Reshaping a minibinder against an Lrp/AsnC family regulator

Our starting design is a 66-residue minibinder that lays one strand and one helix against an Lrp/AsnC family transcriptional regulator from Mesorhizobium. Every structure and binding outcome here comes from computation, not experiment.

Target sequence: MKKFHAEDVIVDMSALDPKTFCKSITVVVTVELDCERLELVNHFKRAMHAAREVKQCYMVTGEVDFVLIVTVEDVEAFYVFVKKKLYSDSNVRKFNSMINIDLVKFEPRTTV

Starting binder: PPNPEDDEDDPNGSVTVTTTYDIDEKGNLSAVVEASATSRASRFQRLAARLARAMRRLARRLAALR

Co-folded model of the target and the binder:
Amino acid sequence: MKKFHAEDVIVDMSALDPKTFCKSITVVVTVELDCERLELVNHFKRAMHAAREVKQCYMVTGEVDFVLIVTVEDVEAFYVFVKKKLYSDSNVRKFNSMINIDLVKFEPRTTV
Amino acid sequence: PPNPEDDEDDPNGSVTVTTTYDIDEKGNLSAVVEASATSRASRFQRLAARLARAMRRLARRLAALR
């Protein structure tokens, strides 16, 4: 695998390693559909069911139609998910993403 | 008296970044990014700002897909 080279940056690889853990982010997404026709709603449900990033999907009542719990490796993966699964669906009128990160105490250990 | 350095050790601090995306009738996307941290410790404030910048970049990339 080639490293990122926009600038000789090795910091992401100094995330050290295999014994670390999965650094993933969990995003709460709410979705409003434009039309509530059953066919279009079922299309969205099938797409969410098929998306590996979507760990939980709830159809709800109120101002939003769905609540999703999405887990991805990083912000770039979240961008790809949004592009391919939400923005691509013409029945999606509005969506909201919320990322919550609890900061466990990490001190960067980089140099001597 | 409170010591500003003590804020750097908030073990329960968290960061939240919320992005709201609206797609208009023509398919144009607009987005608003809001960021907050539950701790005043400067590292949580900096993380919130960095994540907000990343999410604003993401929103601009989506808007450019037209």

The binder's first strand, from Gly13 to Ile23, pairs through backbone hydrogen bonds with the target's stretch from Arg93 to Leu103. The binder's helix lays Phe44, Leu51, Met55, Leu58, Leu62 and Leu65 across that strand and a neighboring target helix, while its Arg61 forms a salt bridge with target Glu76. Each trial alters the current lead, the best binder so far, and is compared with it.

Trial 1. We change serine 14 to asparagine, where the binder's first strand rests against target Asp102. Carrying this replacement, the binder is predicted to attach less firmly. The asparagine only grazes target Asn100, Ile101 and Asp102. Binder Thr18 takes over from Thr16 against target Met98, but the backbone bond from binder Gly13 to target Leu103 disappears, as does binder Leu51's contact with target Ile99. The larger side chain may unsettle this end of the pairing.

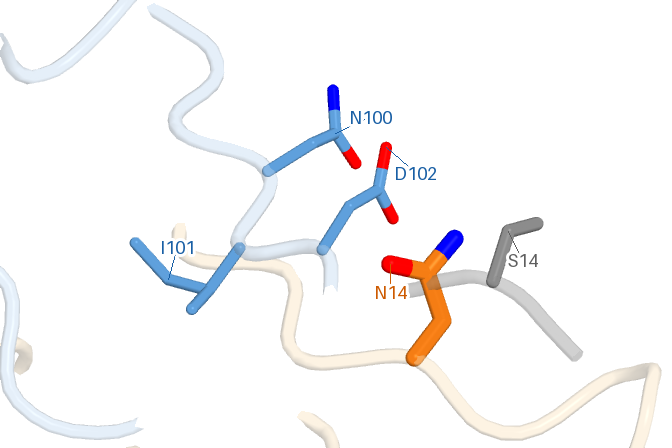
Serine 14 to asparagine near target Asn100, Ile101 and Asp102, with the old side chain gray, the new one orange and target residues blue. These views use one predicted model apiece and draw its polar contacts as dashes; the text follows the consensus of the predictions, so the two can differ.

Trial 2. Next is arginine 66 to asparagine, at the binder's last residue, which has no lasting contact with the target. The variant is predicted to bind more avidly, and becomes the current lead. Asn66 brushes target Tyr87, too little to explain the gain, though shedding a positive charge from the arginine-rich end of the binder might help.

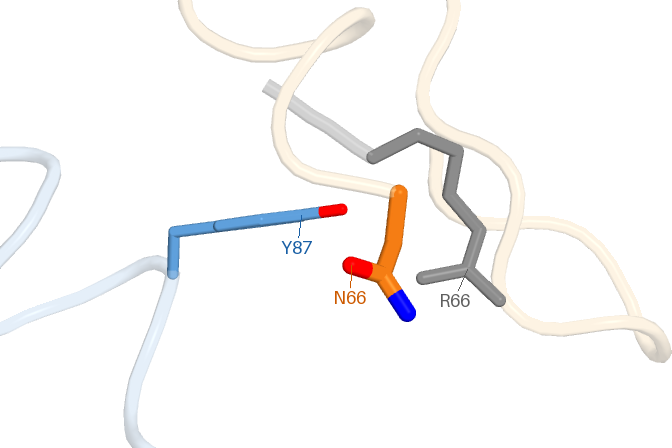
Arginine 66 to asparagine, with target Tyr87.

Trial 3. We combine proline 1 to asparagine, threonine 18 to valine and leucine 58 to alanine. The proline is free of the target, the threonine skims target Asn96, Ser97 and Met98, and the leucine lies against target Phe78 and Tyr79. With these in place, predicted binding is weaker. Asn1 stays free, Val18 meets target Met98, and Ala58 keeps only target Tyr79. Binder Thr19 also loses its bond to target Asn96. We cannot divide the blame from this trial.

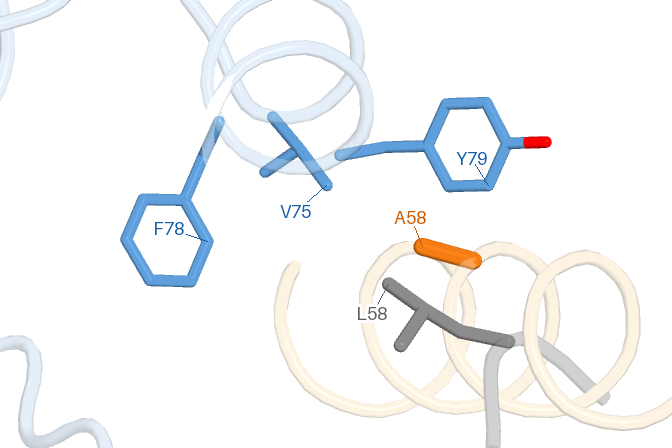
Leucine 58 to alanine, with target Val75, Phe78 and Tyr79.

Trial 4. Now threonine 18 to valine comes with alanine 41 to serine and arginine 43 to lysine. The threonine skims the target strand, the alanine sits in a loop without a partner, and the arginine grazes target Phe106. Introducing these lowers the predicted affinity. Val18 again meets target Met98, Ser41 finds no partner, and Lys43 brushes target Leu103 instead. Any of them could be responsible.

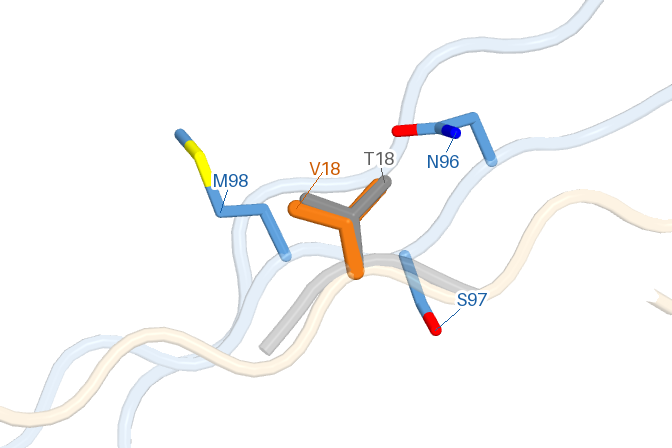
Threonine 18 to valine, with target Asn96, Ser97 and Met98.

Trial 5. We take threonine 18 to valine alone, swapping a hydroxyl for a methyl group where the binder lightly meets target Asn96, Ser97 and Met98. The binder is expected to hold less firmly, even though valine sits more closely against target Met98. The contacts do not explain this; perhaps a hydroxyl better suits a partly exposed strand position.

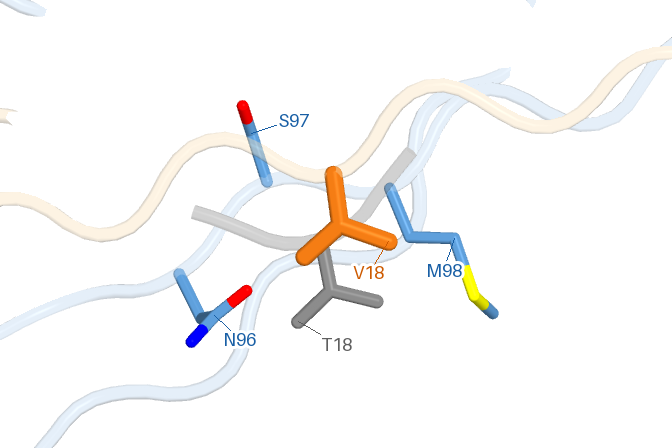
Threonine 18 to valine beside target Asn96, Ser97 and Met98.

Trial 6. We change aspartate 10 to glutamine in the binder's opening loop, where it has no stable hold on the target. This variant is expected to bind more avidly, and takes over as the current lead, keeping Asn66. Glutamine finds no partner either. Removing a charge from this acidic loop could matter, but that is conjecture.

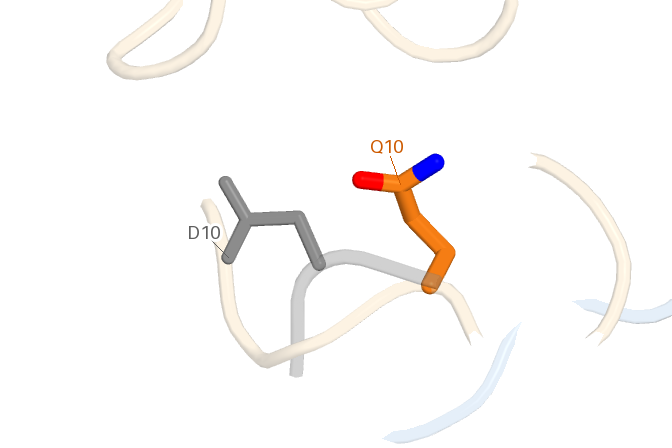
Aspartate 10 to glutamine, with the old binder laid onto the new pose and no target residue near enough to draw.

Trial 7. We combine proline 1 to asparagine, glutamine 10 to aspartate and leucine 58 to alanine. Only the leucine engages the target, at Phe78 and Tyr79. With these in place, modelled binding is much weaker. The loop positions stay free, and Ala58 loses target Phe78. Binder Met55 gains target Val75, while binder Thr20 comes away from target Lys94. Undoing the previous gain while shrinking a hydrophobic contact may compound the cost.

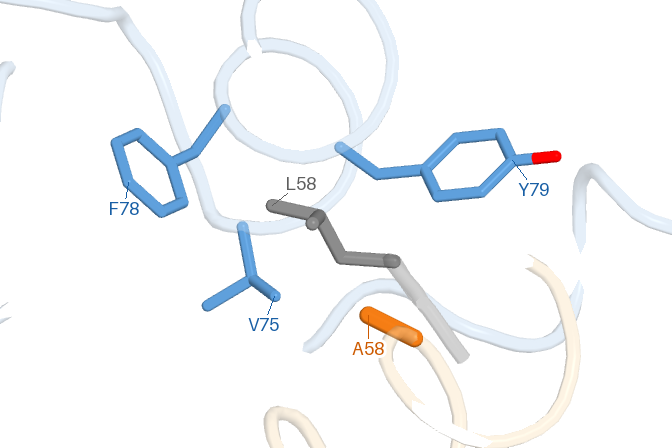
Leucine 58 to alanine, with target Val75, Phe78 and Tyr79.

Trial 8. Here is leucine 58 to alanine by itself, at the helix position facing target Phe78 and Tyr79. Introducing it lowers the computed affinity. Alanine reaches only Tyr79, and binder Thr20 again leaves target Lys94. Binder Leu47, Met55 and Asn66 gain contacts with target Leu16, Val75 and Tyr87 respectively, without making up the loss. A methyl group is probably too short to cover both aromatic rings.

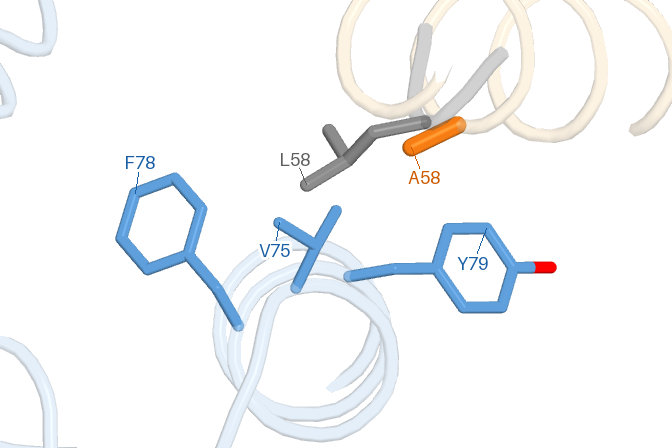
Leucine 58 to alanine beside target Val75, Phe78 and Tyr79.

Trial 9. We return to threonine 18 to valine, now with Gln10 present; the threonine lightly touches target Asn96, Ser97 and Met98. The binder is predicted to attach less firmly. Valine gains target Met98, while binder Thr20 and Asp22 stop resting against target Lys94. Two backgrounds now suggest that extra nonpolar contact here does not pay.

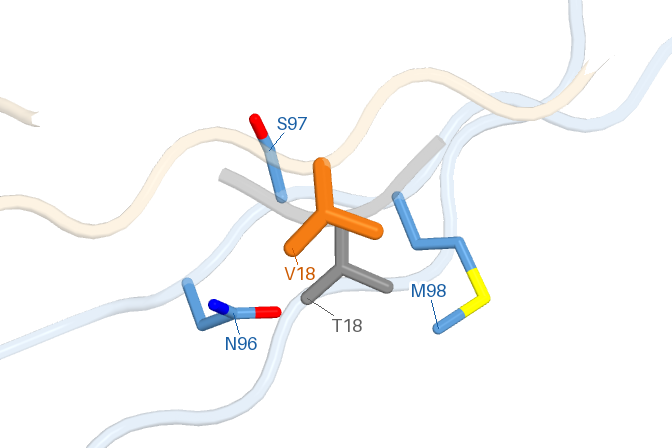
Threonine 18 to valine, with target Asn96, Ser97 and Met98.

Trial 10. We try proline 11 to tryptophan, threonine 16 to serine and leucine 62 to glutamine. The proline grazes target Leu103, the threonine touches target Met98 and hydrogen-bonds to Asn100, and the leucine nestles among target Tyr79, Val82 and Lys83. The variant is expected to bind far less avidly. It cannot be placed reliably, so its contacts are unknown. A polar amide in leucine's greasy niche is one suspect, but none is isolated.

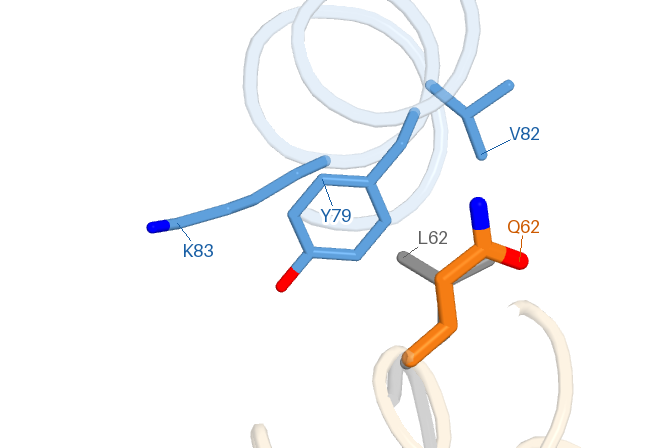
Leucine 62 to glutamine, with the variant laid onto the earlier design's pose beside target Tyr79, Val82 and Lys83.

Trial 11. On the helix we make leucine 51 to asparagine, arginine 61 to tyrosine and leucine 62 to tyrosine. Their target partners are Ile99 for the first, Glu76 and Tyr79 for the second, and Tyr79, Val82 and Lys83 for the third. With these in place, predicted binding is far weaker, and no dependable arrangement emerges. Added polarity, a missing charge and extra bulk could each contribute.

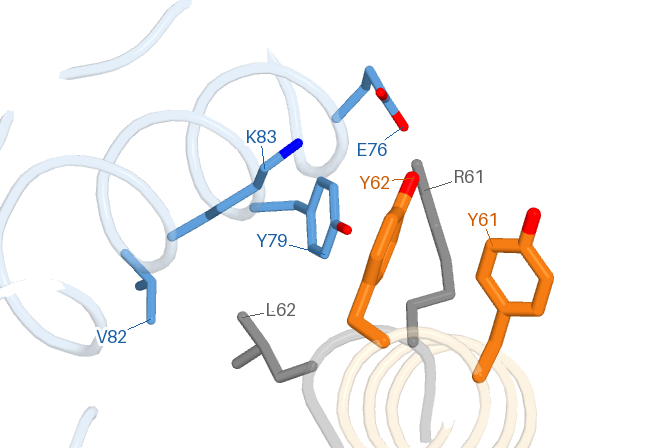
Leucine 62 to tyrosine and arginine 61 to tyrosine, with the variant laid onto the earlier design's pose beside target Glu76, Tyr79, Val82 and Lys83.

Trial 12. We change valine 15 to tyrosine, at a strand position whose backbone bonds to target Ile101. Introducing it sharply lowers the expected affinity, and leaves the binder's placement uncertain. Valine is compact and favors strands; a large ring may crowd the pairing or the binder's own fold.

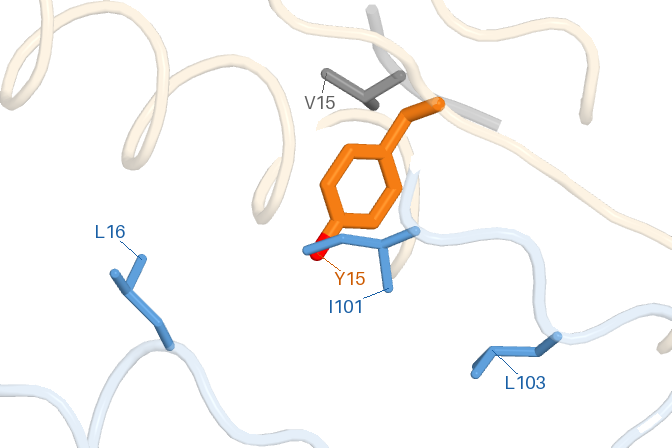
Valine 15 to tyrosine, with target Leu16, Ile101 and Leu103.

Trial 13. Now comes proline 1 to asparagine alone, at the binder's free tip. The binder is predicted to attach about as firmly, and the current lead stays. Asparagine also remains unengaged, which fits a position with little influence.

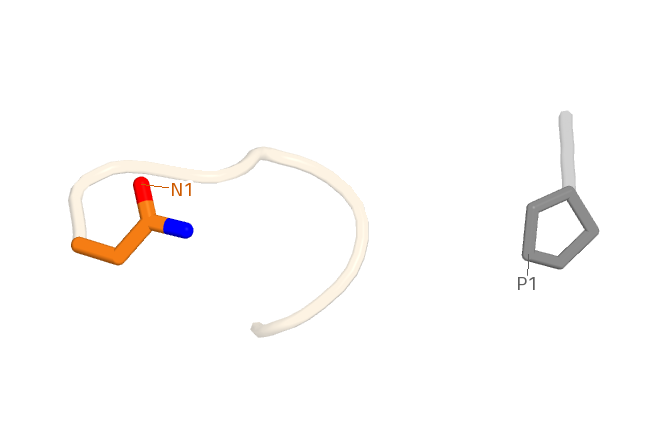
Proline 1 to asparagine, with the old binder laid onto the new pose and no target residue within drawing range.

Trial 14. We change isoleucine 23 to tryptophan, where the binder's strand leans on target Tyr87 and pairs with the backbone of target Arg93. The variant is predicted to bind much less avidly. Tryptophan touches target Tyr87, Arg93 and Phe95, and binder Asp22, Leu62 and Asn66 gain contacts. Yet binder Gly27 loses its bond to target Tyr87, and binder Phe44 and Leu51 leave target Leu103 and Ile99. The bulky ring may win local contact by prying the rest out of position.

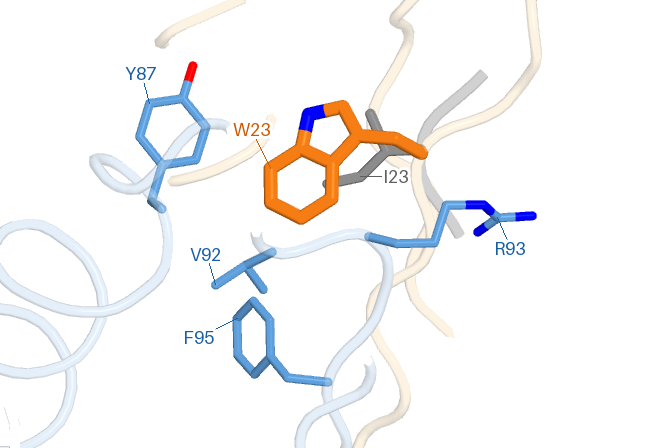
Isoleucine 23 to tryptophan, with the old binder laid onto the new pose, beside target Tyr87, Val92, Arg93 and Phe95.

Trial 15. We combine arginine 43 to leucine, arginine 53 to leucine and leucine 58 to phenylalanine. The first grazes target Phe106, the second has no regular partner, and the third covers target Phe78 and Tyr79. With these in place, computed binding is far weaker. Leu43 brushes target Leu103 and Leu53 stays free. Phe58 adds target Val75 and Val82, but binder Met55 loses target Phe78. Crowding or the two lost charges could be responsible.

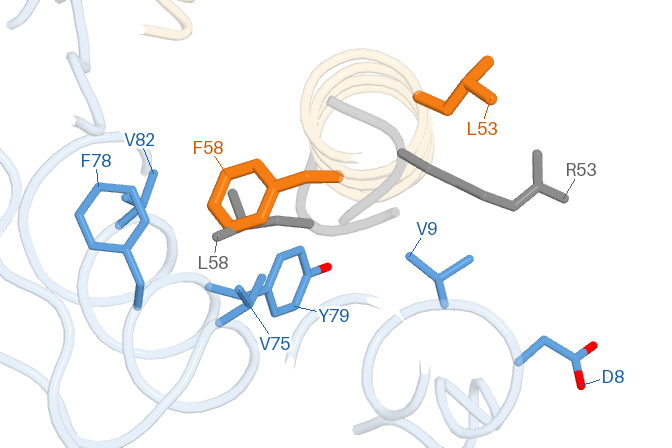
Leucine 58 to phenylalanine and arginine 53 to leucine, with target Asp8, Val9, Val75, Phe78, Tyr79 and Val82.

Trial 16. We change arginine 61 to methionine, where the binder's helix bridges to target Glu76 and lies against Tyr79. Introducing it greatly lowers the predicted affinity. Methionine keeps Tyr79 but cannot form the salt bridge, and the binder settles differently, with its Asn66 bonding to target Tyr87. The charge pair probably anchors the helix.

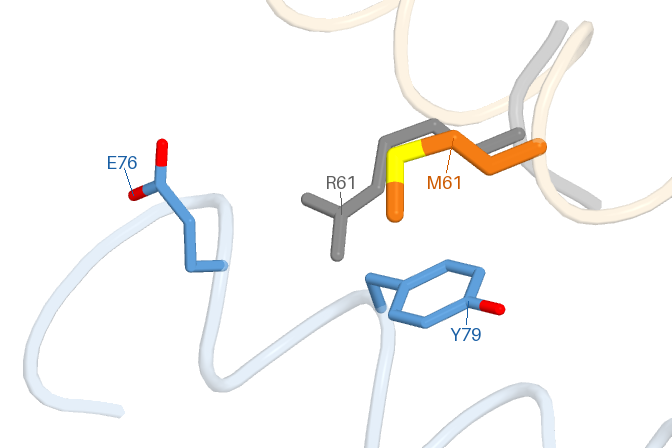
Arginine 61 to methionine, with target Glu76 and Tyr79.

Trial 17. We combine proline 1 to asparagine, glutamine 10 to aspartate and phenylalanine 44 to valine. Only the phenylalanine contacts the target, at Leu103. The binder is expected to attach more firmly, and all three replacements enter the current lead. The loop positions remain free, Val44 still reaches target Leu103, and binder Val15 gains a backbone bond to target Asn100. A smaller side chain may let the strands settle together, but valine is never tested alone, so the gain belongs to the combination.

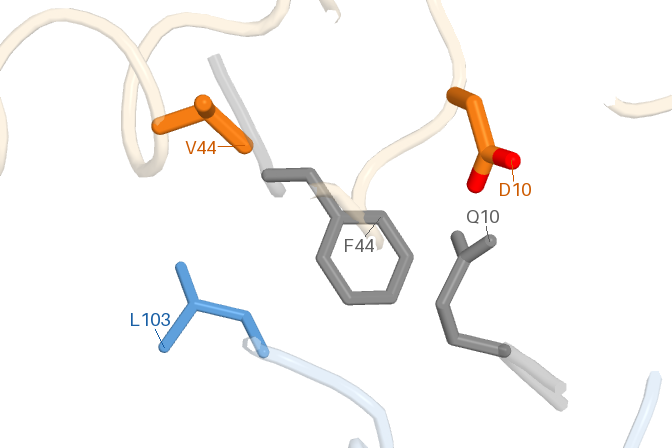
Phenylalanine 44 to valine and glutamine 10 to aspartate, with target Leu103.

Trial 18. We change aspartate 7 to glutamate, in a part of the opening loop that holds no target residue. The variant is predicted to bind about as well, and is not carried forward. Glutamate keeps the charge and likewise finds no partner.

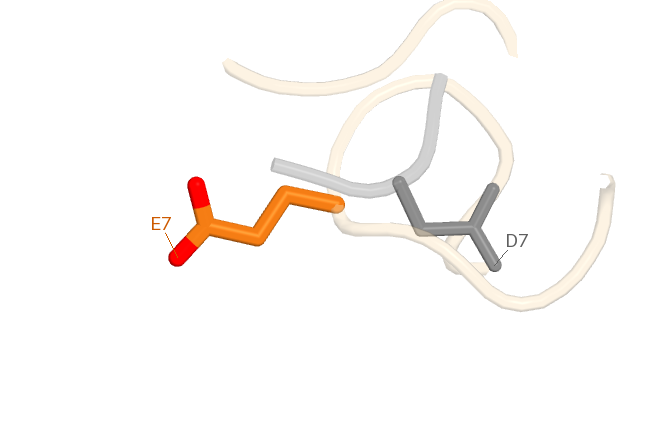
Aspartate 7 to glutamate, with no target residue close enough to show.

The best design is therefore that of trial 17, with a confidently modelled interface and much stronger predicted binding than the start. It carries Asn1, Val44 and Asn66, with position 10 back at its original aspartate.

Final binder: NPNPEDDEDDPNGSVTVTTTYDIDEKGNLSAVVEASATSRASRVQRLAARLARAMRRLARRLAALN

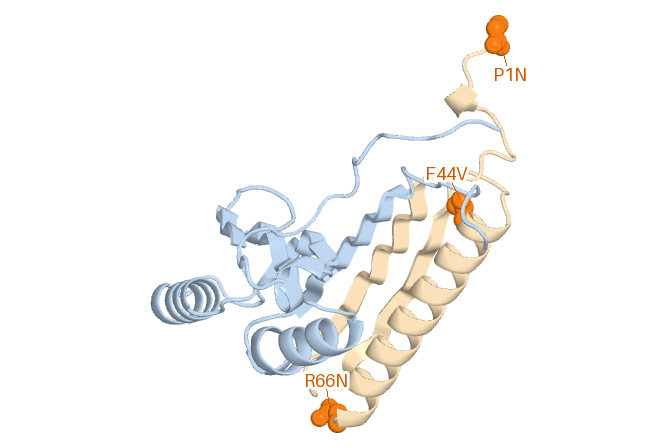
The final complex, with the target pale blue, the binder pale orange and side chains that differ from the start as orange spheres.

So what does this target want? The predictions favor a strand paired along target Arg93 to Leu103, with serine at binder position 14, compact valine at 15, threonine at 18 and isoleucine at 23, beside target Tyr87.

On the binder's helix, they favor a positive Arg61 facing target Glu76, and Leu58 covering target Phe78 and Tyr79. Moderately sized hydrophobic residues complete that face: binder Val44, Leu47, Leu51 and Met55 over target Leu103, Ile101 and Ile99, and binder Leu62 and Leu65 near target Lys83. Their individual contributions are less certain.

The predictions argue against large aromatics at binder positions 15 and 23, alanine at 58, and losing the charge at 61. They also caution against chasing extra contact for its own sake, since several variants touch more of the target locally and are still expected to bind less well.